The target was the cold-shock DNA-binding domain protein from Marinomonas.

Target sequence: MQRLTGNVKWFNDAKGIGFIKREADTDVFVHYKSISCTGHKTLKKGQSVSFVLTKTDFGLQAMDVQVENSVTQPAHKDINEQAVGH

Starting minibinder sequence: MSERDRRNFEEGKKYVDAVLAAPGDAEELIIESAEEIAKVLKKSPTLAREFFKYLAYMLKKNGMDKKLSALANIAYADVYMN

Folding the sequences together gives this model.
């Protein structure tokens, strides 16, 4: 399974659900049980995340979601999105 | 399905219709609607299976509408993942 990246569009802490936004791609649903982190299984709007994409009858869902706190992707994020997009 | 299941199915359809008609992202409506749907579906596995088939059908019919996709995902997670 290929890992993808995106940014948290919104996440509701009380319900443990939210969506991840991707550049020029469909939003991806995330449930808190699919967040792979130590401690609090939560996300905040704007966080950079990586995840495994799963297609379901109800749309796209993120599995094994990991928060990418460092700014490791921005170097090529802006200019060549179409050229390096999947 | 029982007569009670049939009434609950029709009630769930009203939430689907409301979500489809709602302007904007409708995050709060979607979360609340999914919660109410899930409460009913947890009481009847037969109703749950039939209702999620209906949700899948409605998603295809409505071009995988983003709001409806959110409703279905949240309700499904509530019923089967919690």
């Amino acid at each position: 399974m290929q890992r993808l990246t995106g940014n948290v569009k919104w996440f509701n802490d009380a319900k443990g659900i939210g969506f991840i936004k991707r550049e020029a791609d469909t939003d991806v649903f995330v449930h808190y049980k699919s967040i792979s982190c130590t401690g609090h299984k939560t996300l905040k709007k704007g966080q950079s995340v990586s995840f495994v994409l799963t297609k379901t009858d109800f749309g796209l869902q993120a599995m094994d979601v990991q928060v990418e706190n460092s700014v490791t992707q921005p170097a090529h994020k802006d200019i060549n999105e179409q050229a390096v997009g999947h | 399905m029982s007569e009670r299941d049939r009434r609950n199915f029709e009630e769930g359809k009203k939430y689907v219709d409301a979500v489809l008609a709602a302007p904007g992202d409708a995050e709060e409506l979607i979360i609340e609607s999914a919660e109410e749907i899930a409460k009913v579906l947890k009481k009847s596995p037969t109703l749950a299976r039939e209702f999620f088939k209906y949700l899948a059908y409605m998603l295809k019919k409505n071009g995988m509408d983003k709001k409806l996709s959110a409703l279905a995902n949240i309700a499904y997670a509530d019923v089967y993942m919690n």

All structures and outcomes described here were computed predictions rather than laboratory measurements.

## Step 1: A77Y

A77Y, in binder helix 4, lowered predicted affinity and was discarded. Tyrosine kept alanine's contacts with target Phe29 and His31 and added a hydrogen bond to target Gln61. However, binder Met81 and Asn82 both lost contact with His31, suggesting that the ring was accommodated at the expense of the binder's C-terminus.

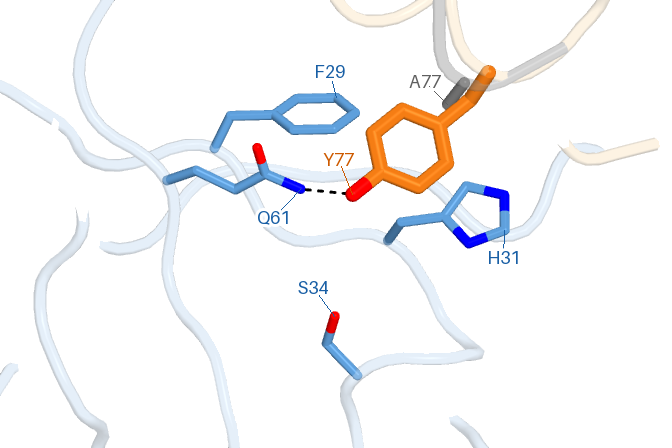
A77Y, with the old side chain in gray, the new one in orange, and target Phe29, His31, Ser34 and Gln61 in blue. Only one of the repeated predictions is pictured each time, with dashes for its possible hydrogen bonds; the text follows the consensus of the predictions, so the two can differ.

## Step 2: A70I

The helix 4 change A70I scored below the parent sequence and was dropped. Both side chains rested against target Phe19, so isoleucine brought no new partner. Binder Ile31 lost target Asn12, and binder Asn82 lost its hydrogen bond to target His31. The bulky, β-branched side chain may have shifted the helix.

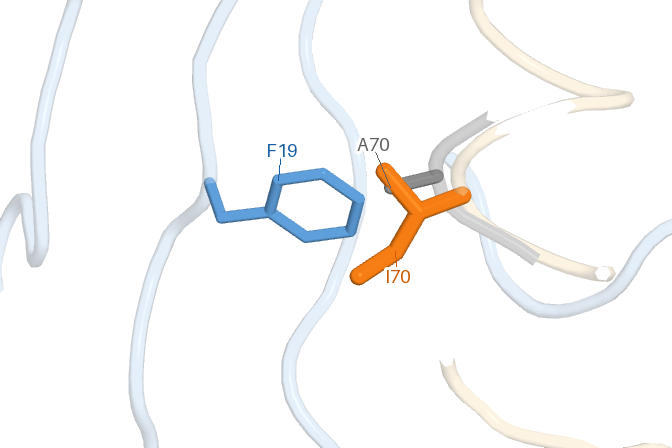
A70I beside target Phe19.

## Step 3: L59P

L59P, in helix 3, underperformed in silico and was rejected. Leucine had lain against target Phe58, whereas proline made no consistent contact, and the bond from binder Asn82 to target His31 disappeared. Lacking a backbone amide hydrogen, proline probably also distorted the helix.

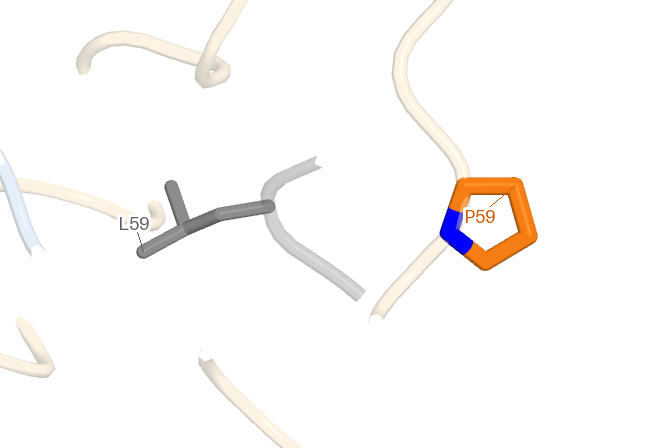
L59P, with the old binder superimposed on the new pose and no target residue near enough to show.

## Step 4: R6K

R6K left predicted affinity essentially unchanged, and the parent sequence was retained. Neither residue at this helix 1 position engaged the target consistently, and the exchange preserved the positive charge.

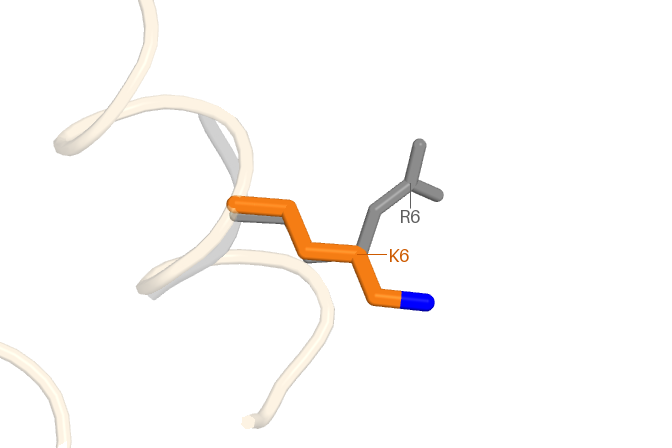
R6K, with no target residue within drawing range.

## Step 5: D78F

With D78F, in helix 4, predicted affinity rose, and the variant became the parent sequence. Aspartate had no regular partner, but phenylalanine lay against target Lys15, as did binder Glu35, which already formed a salt bridge with it. An aromatic ring can cover the hydrocarbon stem of lysine while leaving its charged tip free, which plausibly explained the gain.

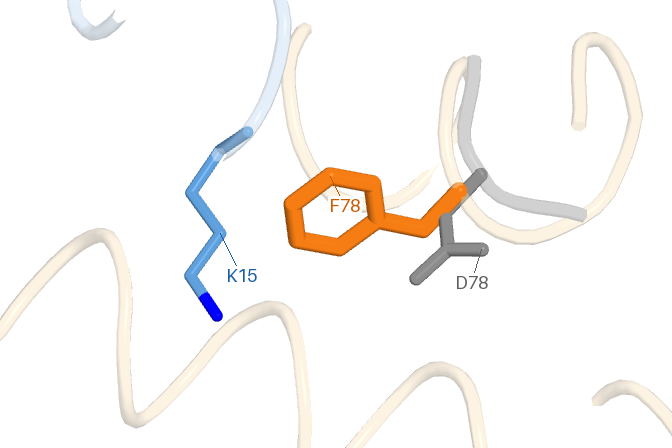
D78F next to target Lys15.

## Step 6: I31N

I31N, in helix 2, scored below the parent sequence and was not kept. Isoleucine had nestled among target Trp10, Asn12, Lys15 and Ile17, while asparagine only grazed Trp10, Lys15 and Ile17. A short polar amide appeared to be a poor match for this largely nonpolar patch.

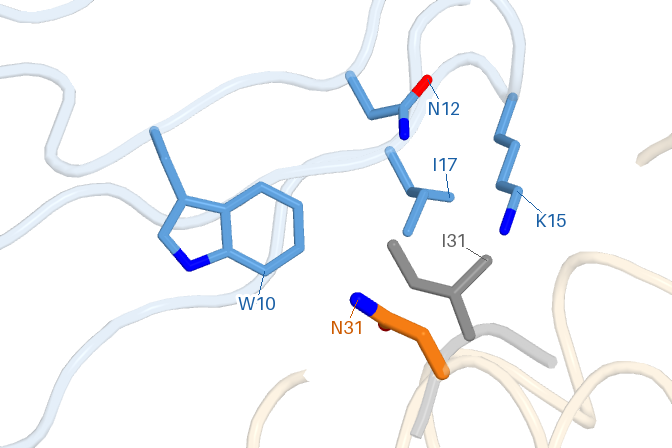
I31N among target Trp10, Asn12, Lys15 and Ile17.

## Step 7: A77W

Predicted affinity fell with A77W, so alanine stayed. Tryptophan exchanged the contact with target Phe29 for target Ile17, His31, Tyr32 and Lys33, and binder Met81 again separated from His31. As with tyrosine, reaching more residues did not help, implying that this part of helix 4 fitted better with a small side chain.

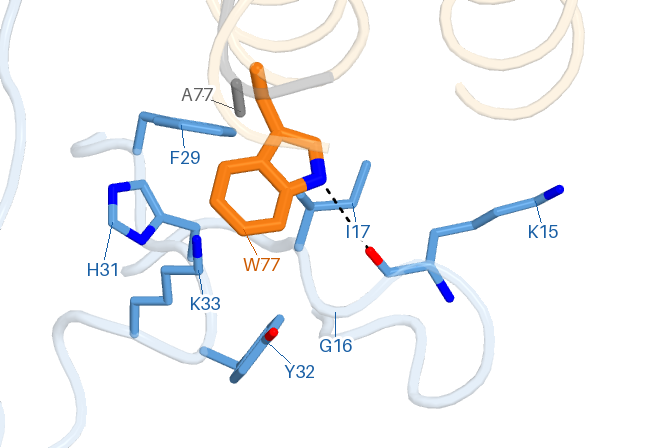
A77W with nearby target residues, including Ile17, Phe29, His31, Tyr32 and Lys33.

## Step 8: A72E

A72E, in helix 4, scored far below the parent sequence and was rejected. Like alanine, glutamate touched target Phe58, but binder Leu59 lost that residue and binder Ser69 lost its hydrogen bond to the Phe58 backbone. A longer, charged side chain probably disrupted the hydrophobic pocket that the binder formed around the ring.

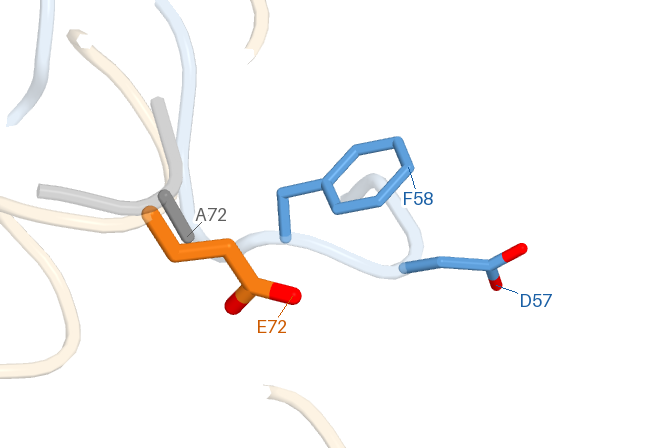
A72E beside target Asp57 and Phe58.

## Step 9: K66Q

K66Q, in helix 4, scored about level with the parent sequence and was not adopted. Lysine had sat near the similarly charged target Lys9, whereas neutral glutamine just brushed target Asp27. Binder Asn82 gained a backbone hydrogen bond to target Lys33, while binder Ala77 lost target Phe29. Any relief of repulsion was apparently small or offset.

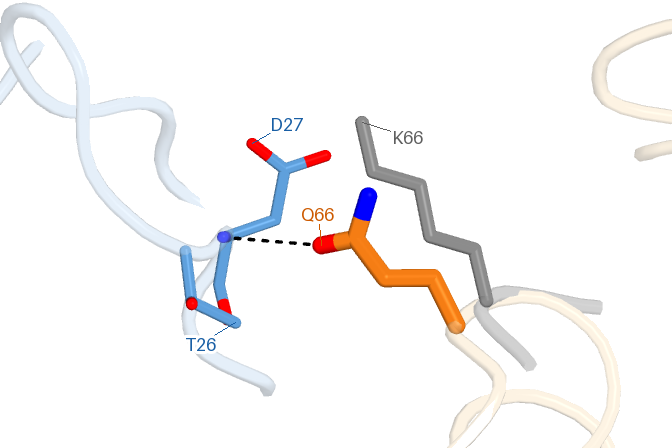
K66Q near target Thr26 and Asp27.

## Step 10: I31M

Predicted affinity held steady with I31M, and isoleucine was retained in helix 2. Methionine kept target Trp10 and Ile17 but not Asn12 or Lys15, and binder Glu35 no longer lay against Lys15. Taken with the asparagine result, this suggested that nonpolar contact with Trp10 and Ile17 was the position's main contribution.

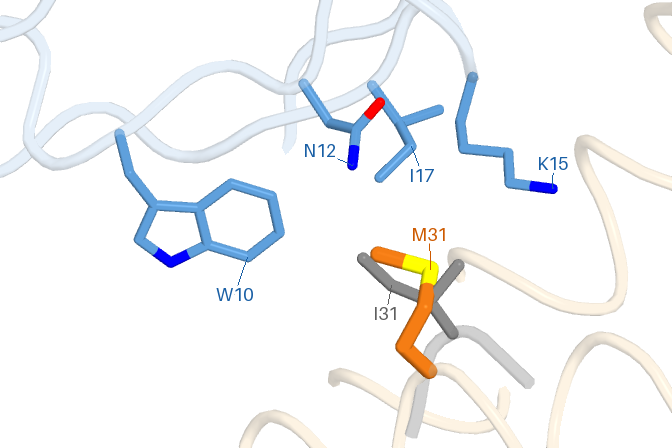
I31M facing target Trp10, Asn12, Lys15 and Ile17.

## Step 11: F78G

F78G caused a large fall in predicted affinity, and phenylalanine remained. Glycine gave up the contact with target Lys15, while binder Ile31 and Ala77 lost target Asn12 and Phe29, respectively. The penalty likely combined removal of the ring with glycine's tendency to loosen helices, here the one carrying most of the interface.

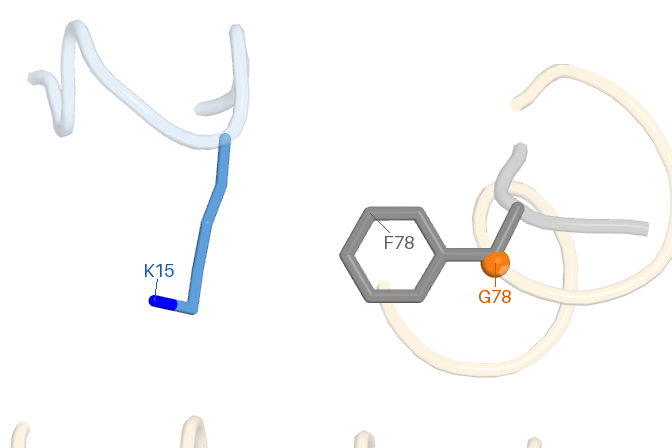
F78G next to target Lys15.

## Step 12: I31W

The I31W variant underperformed in silico and was set aside. Tryptophan reached the same target residues as isoleucine, but its helix 2 neighbours suffered: Glu27 lost target Trp10, and Glu35 lost both its packing and its salt bridge with target Lys15. The indole seemed too large, so hydrophobicity alone was probably insufficient here.

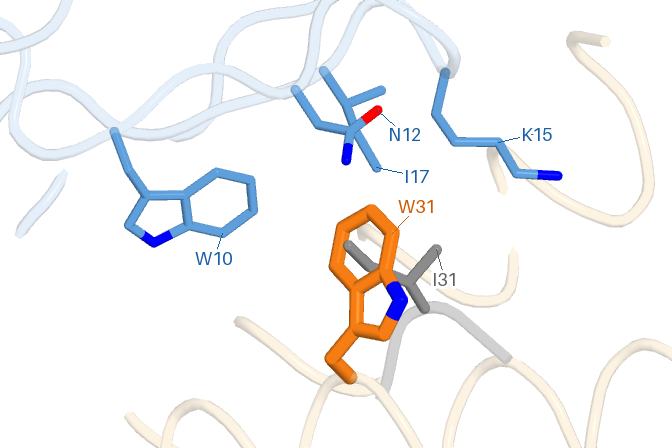
I31W among target Trp10, Asn12, Lys15 and Ile17.

## Step 13: N73Q

N73Q, in helix 4, outperformed the parent sequence in silico and was carried forward with D78F. Asparagine had touched target Phe29 and hydrogen-bonded to the backbone of target Phe58. Glutamine lacked that bond but lay across target Phe29, Phe58 and Gly59. The wider packing allowed by its extra methylene may have outweighed the lost bond.

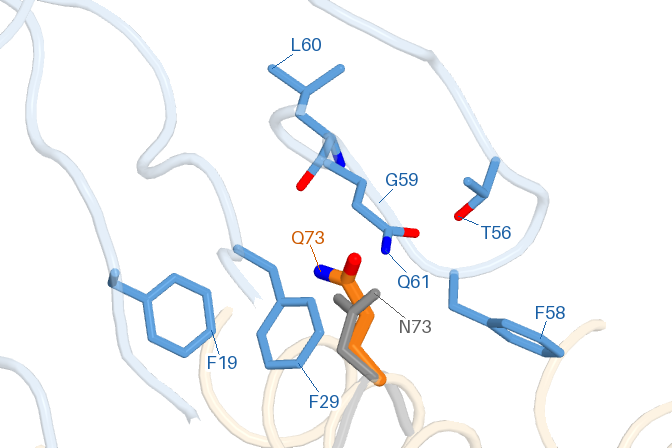
N73Q with surrounding target residues, including Phe29, Phe58 and Gly59.

## Step 14: E27R

E27R, in helix 2, raised predicted affinity and joined D78F and N73Q in the parent sequence. Both residues rested on target Trp10, and binder Met64, in a loop, newly reached target Phe58. Arginine can form a cation–π interaction with an indole ring, although the contacts did not establish this as the cause.

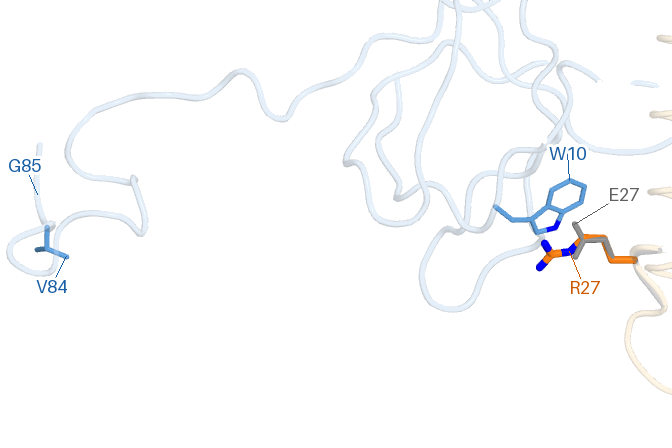
E27R with target Trp10, Val84 and Gly85.

## Step 15: M81E

M81E, at the end of helix 4, made no appreciable difference to predicted affinity and was not kept. Glutamate preserved both the contact with target His31 and the backbone hydrogen bond to target Lys33, so neither appeared to require methionine.

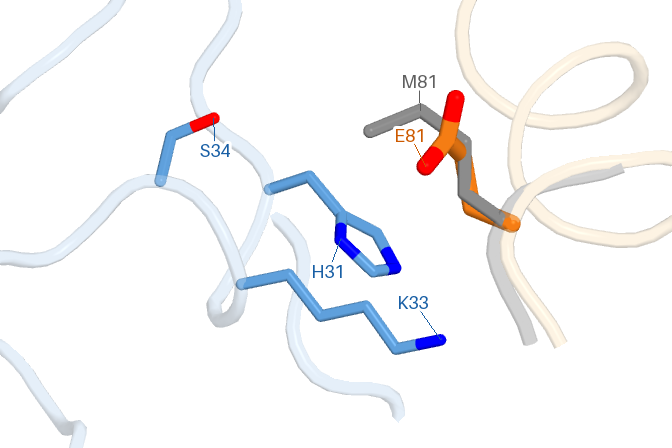
M81E beside target His31, Lys33 and Ser34.

## Step 16: A70D

A70D scored on a par with the parent sequence, which stayed as it was. Aspartate maintained alanine's contact with target Phe19, and binder Lys66 gained packing and a salt bridge with target Asp27. That pairing may have balanced the cost of placing a carboxylate against a nonpolar ring.

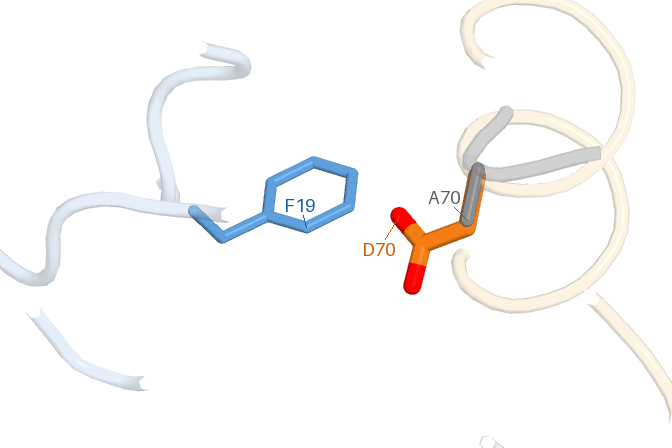
A70D beside target Phe19.

## Final design and target preferences

The best design combined E27R, N73Q and D78F. It scored far above the starting sequence, and its interface was predicted with confidence.

Final sequence: MSERDRRNFEEGKKYVDAVLAAPGDARELIIESAEEIAKVLKKSPTLAREFFKYLAYMLKKNGMDKKLSALAQIAYAFVYMN

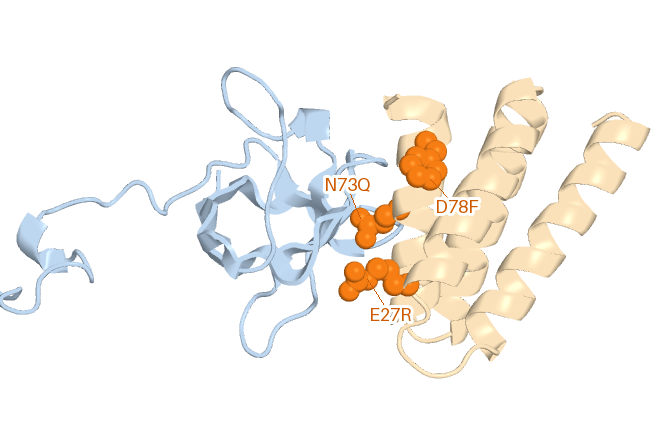
The final complex, with the target in pale blue, the binder in pale orange, and side chains that differ from the start as orange spheres.

The predictions favored a binder that covered the target's exposed aromatic residues with closely fitting side chains, chiefly from helix 4. Target Phe58 was surrounded by binder Phe52, Leu59, Met64, Ala72, Gln73 and Tyr76, with Ser69 bonded to its backbone. Here the preferred residues were a nonpolar leucine at 59, a small alanine at 72 and glutamine rather than asparagine at 73. Binder Ala70, Ile74 and Ala77 together covered target Ile17, Phe19 and Phe29, although position 74 was never varied.

Around target Trp10, Lys15 and Ile17, the predictions favored arginine at binder position 27, a medium-sized hydrophobic residue such as isoleucine or methionine at 31, and phenylalanine at 78, alongside the salt bridge from binder Glu35. Binder positions 6, 66 and 81 tolerated the changes tried, and position 70 accepted aspartate.

The predictions disfavored large aromatics at binder positions 31 and 77, a short polar residue at 31, isoleucine at 70, glutamate at 72, and helix-weakening proline at 59 or glycine at 78. Added bulk generally lowered predicted affinity when it came at the cost of neighbouring residues' contacts.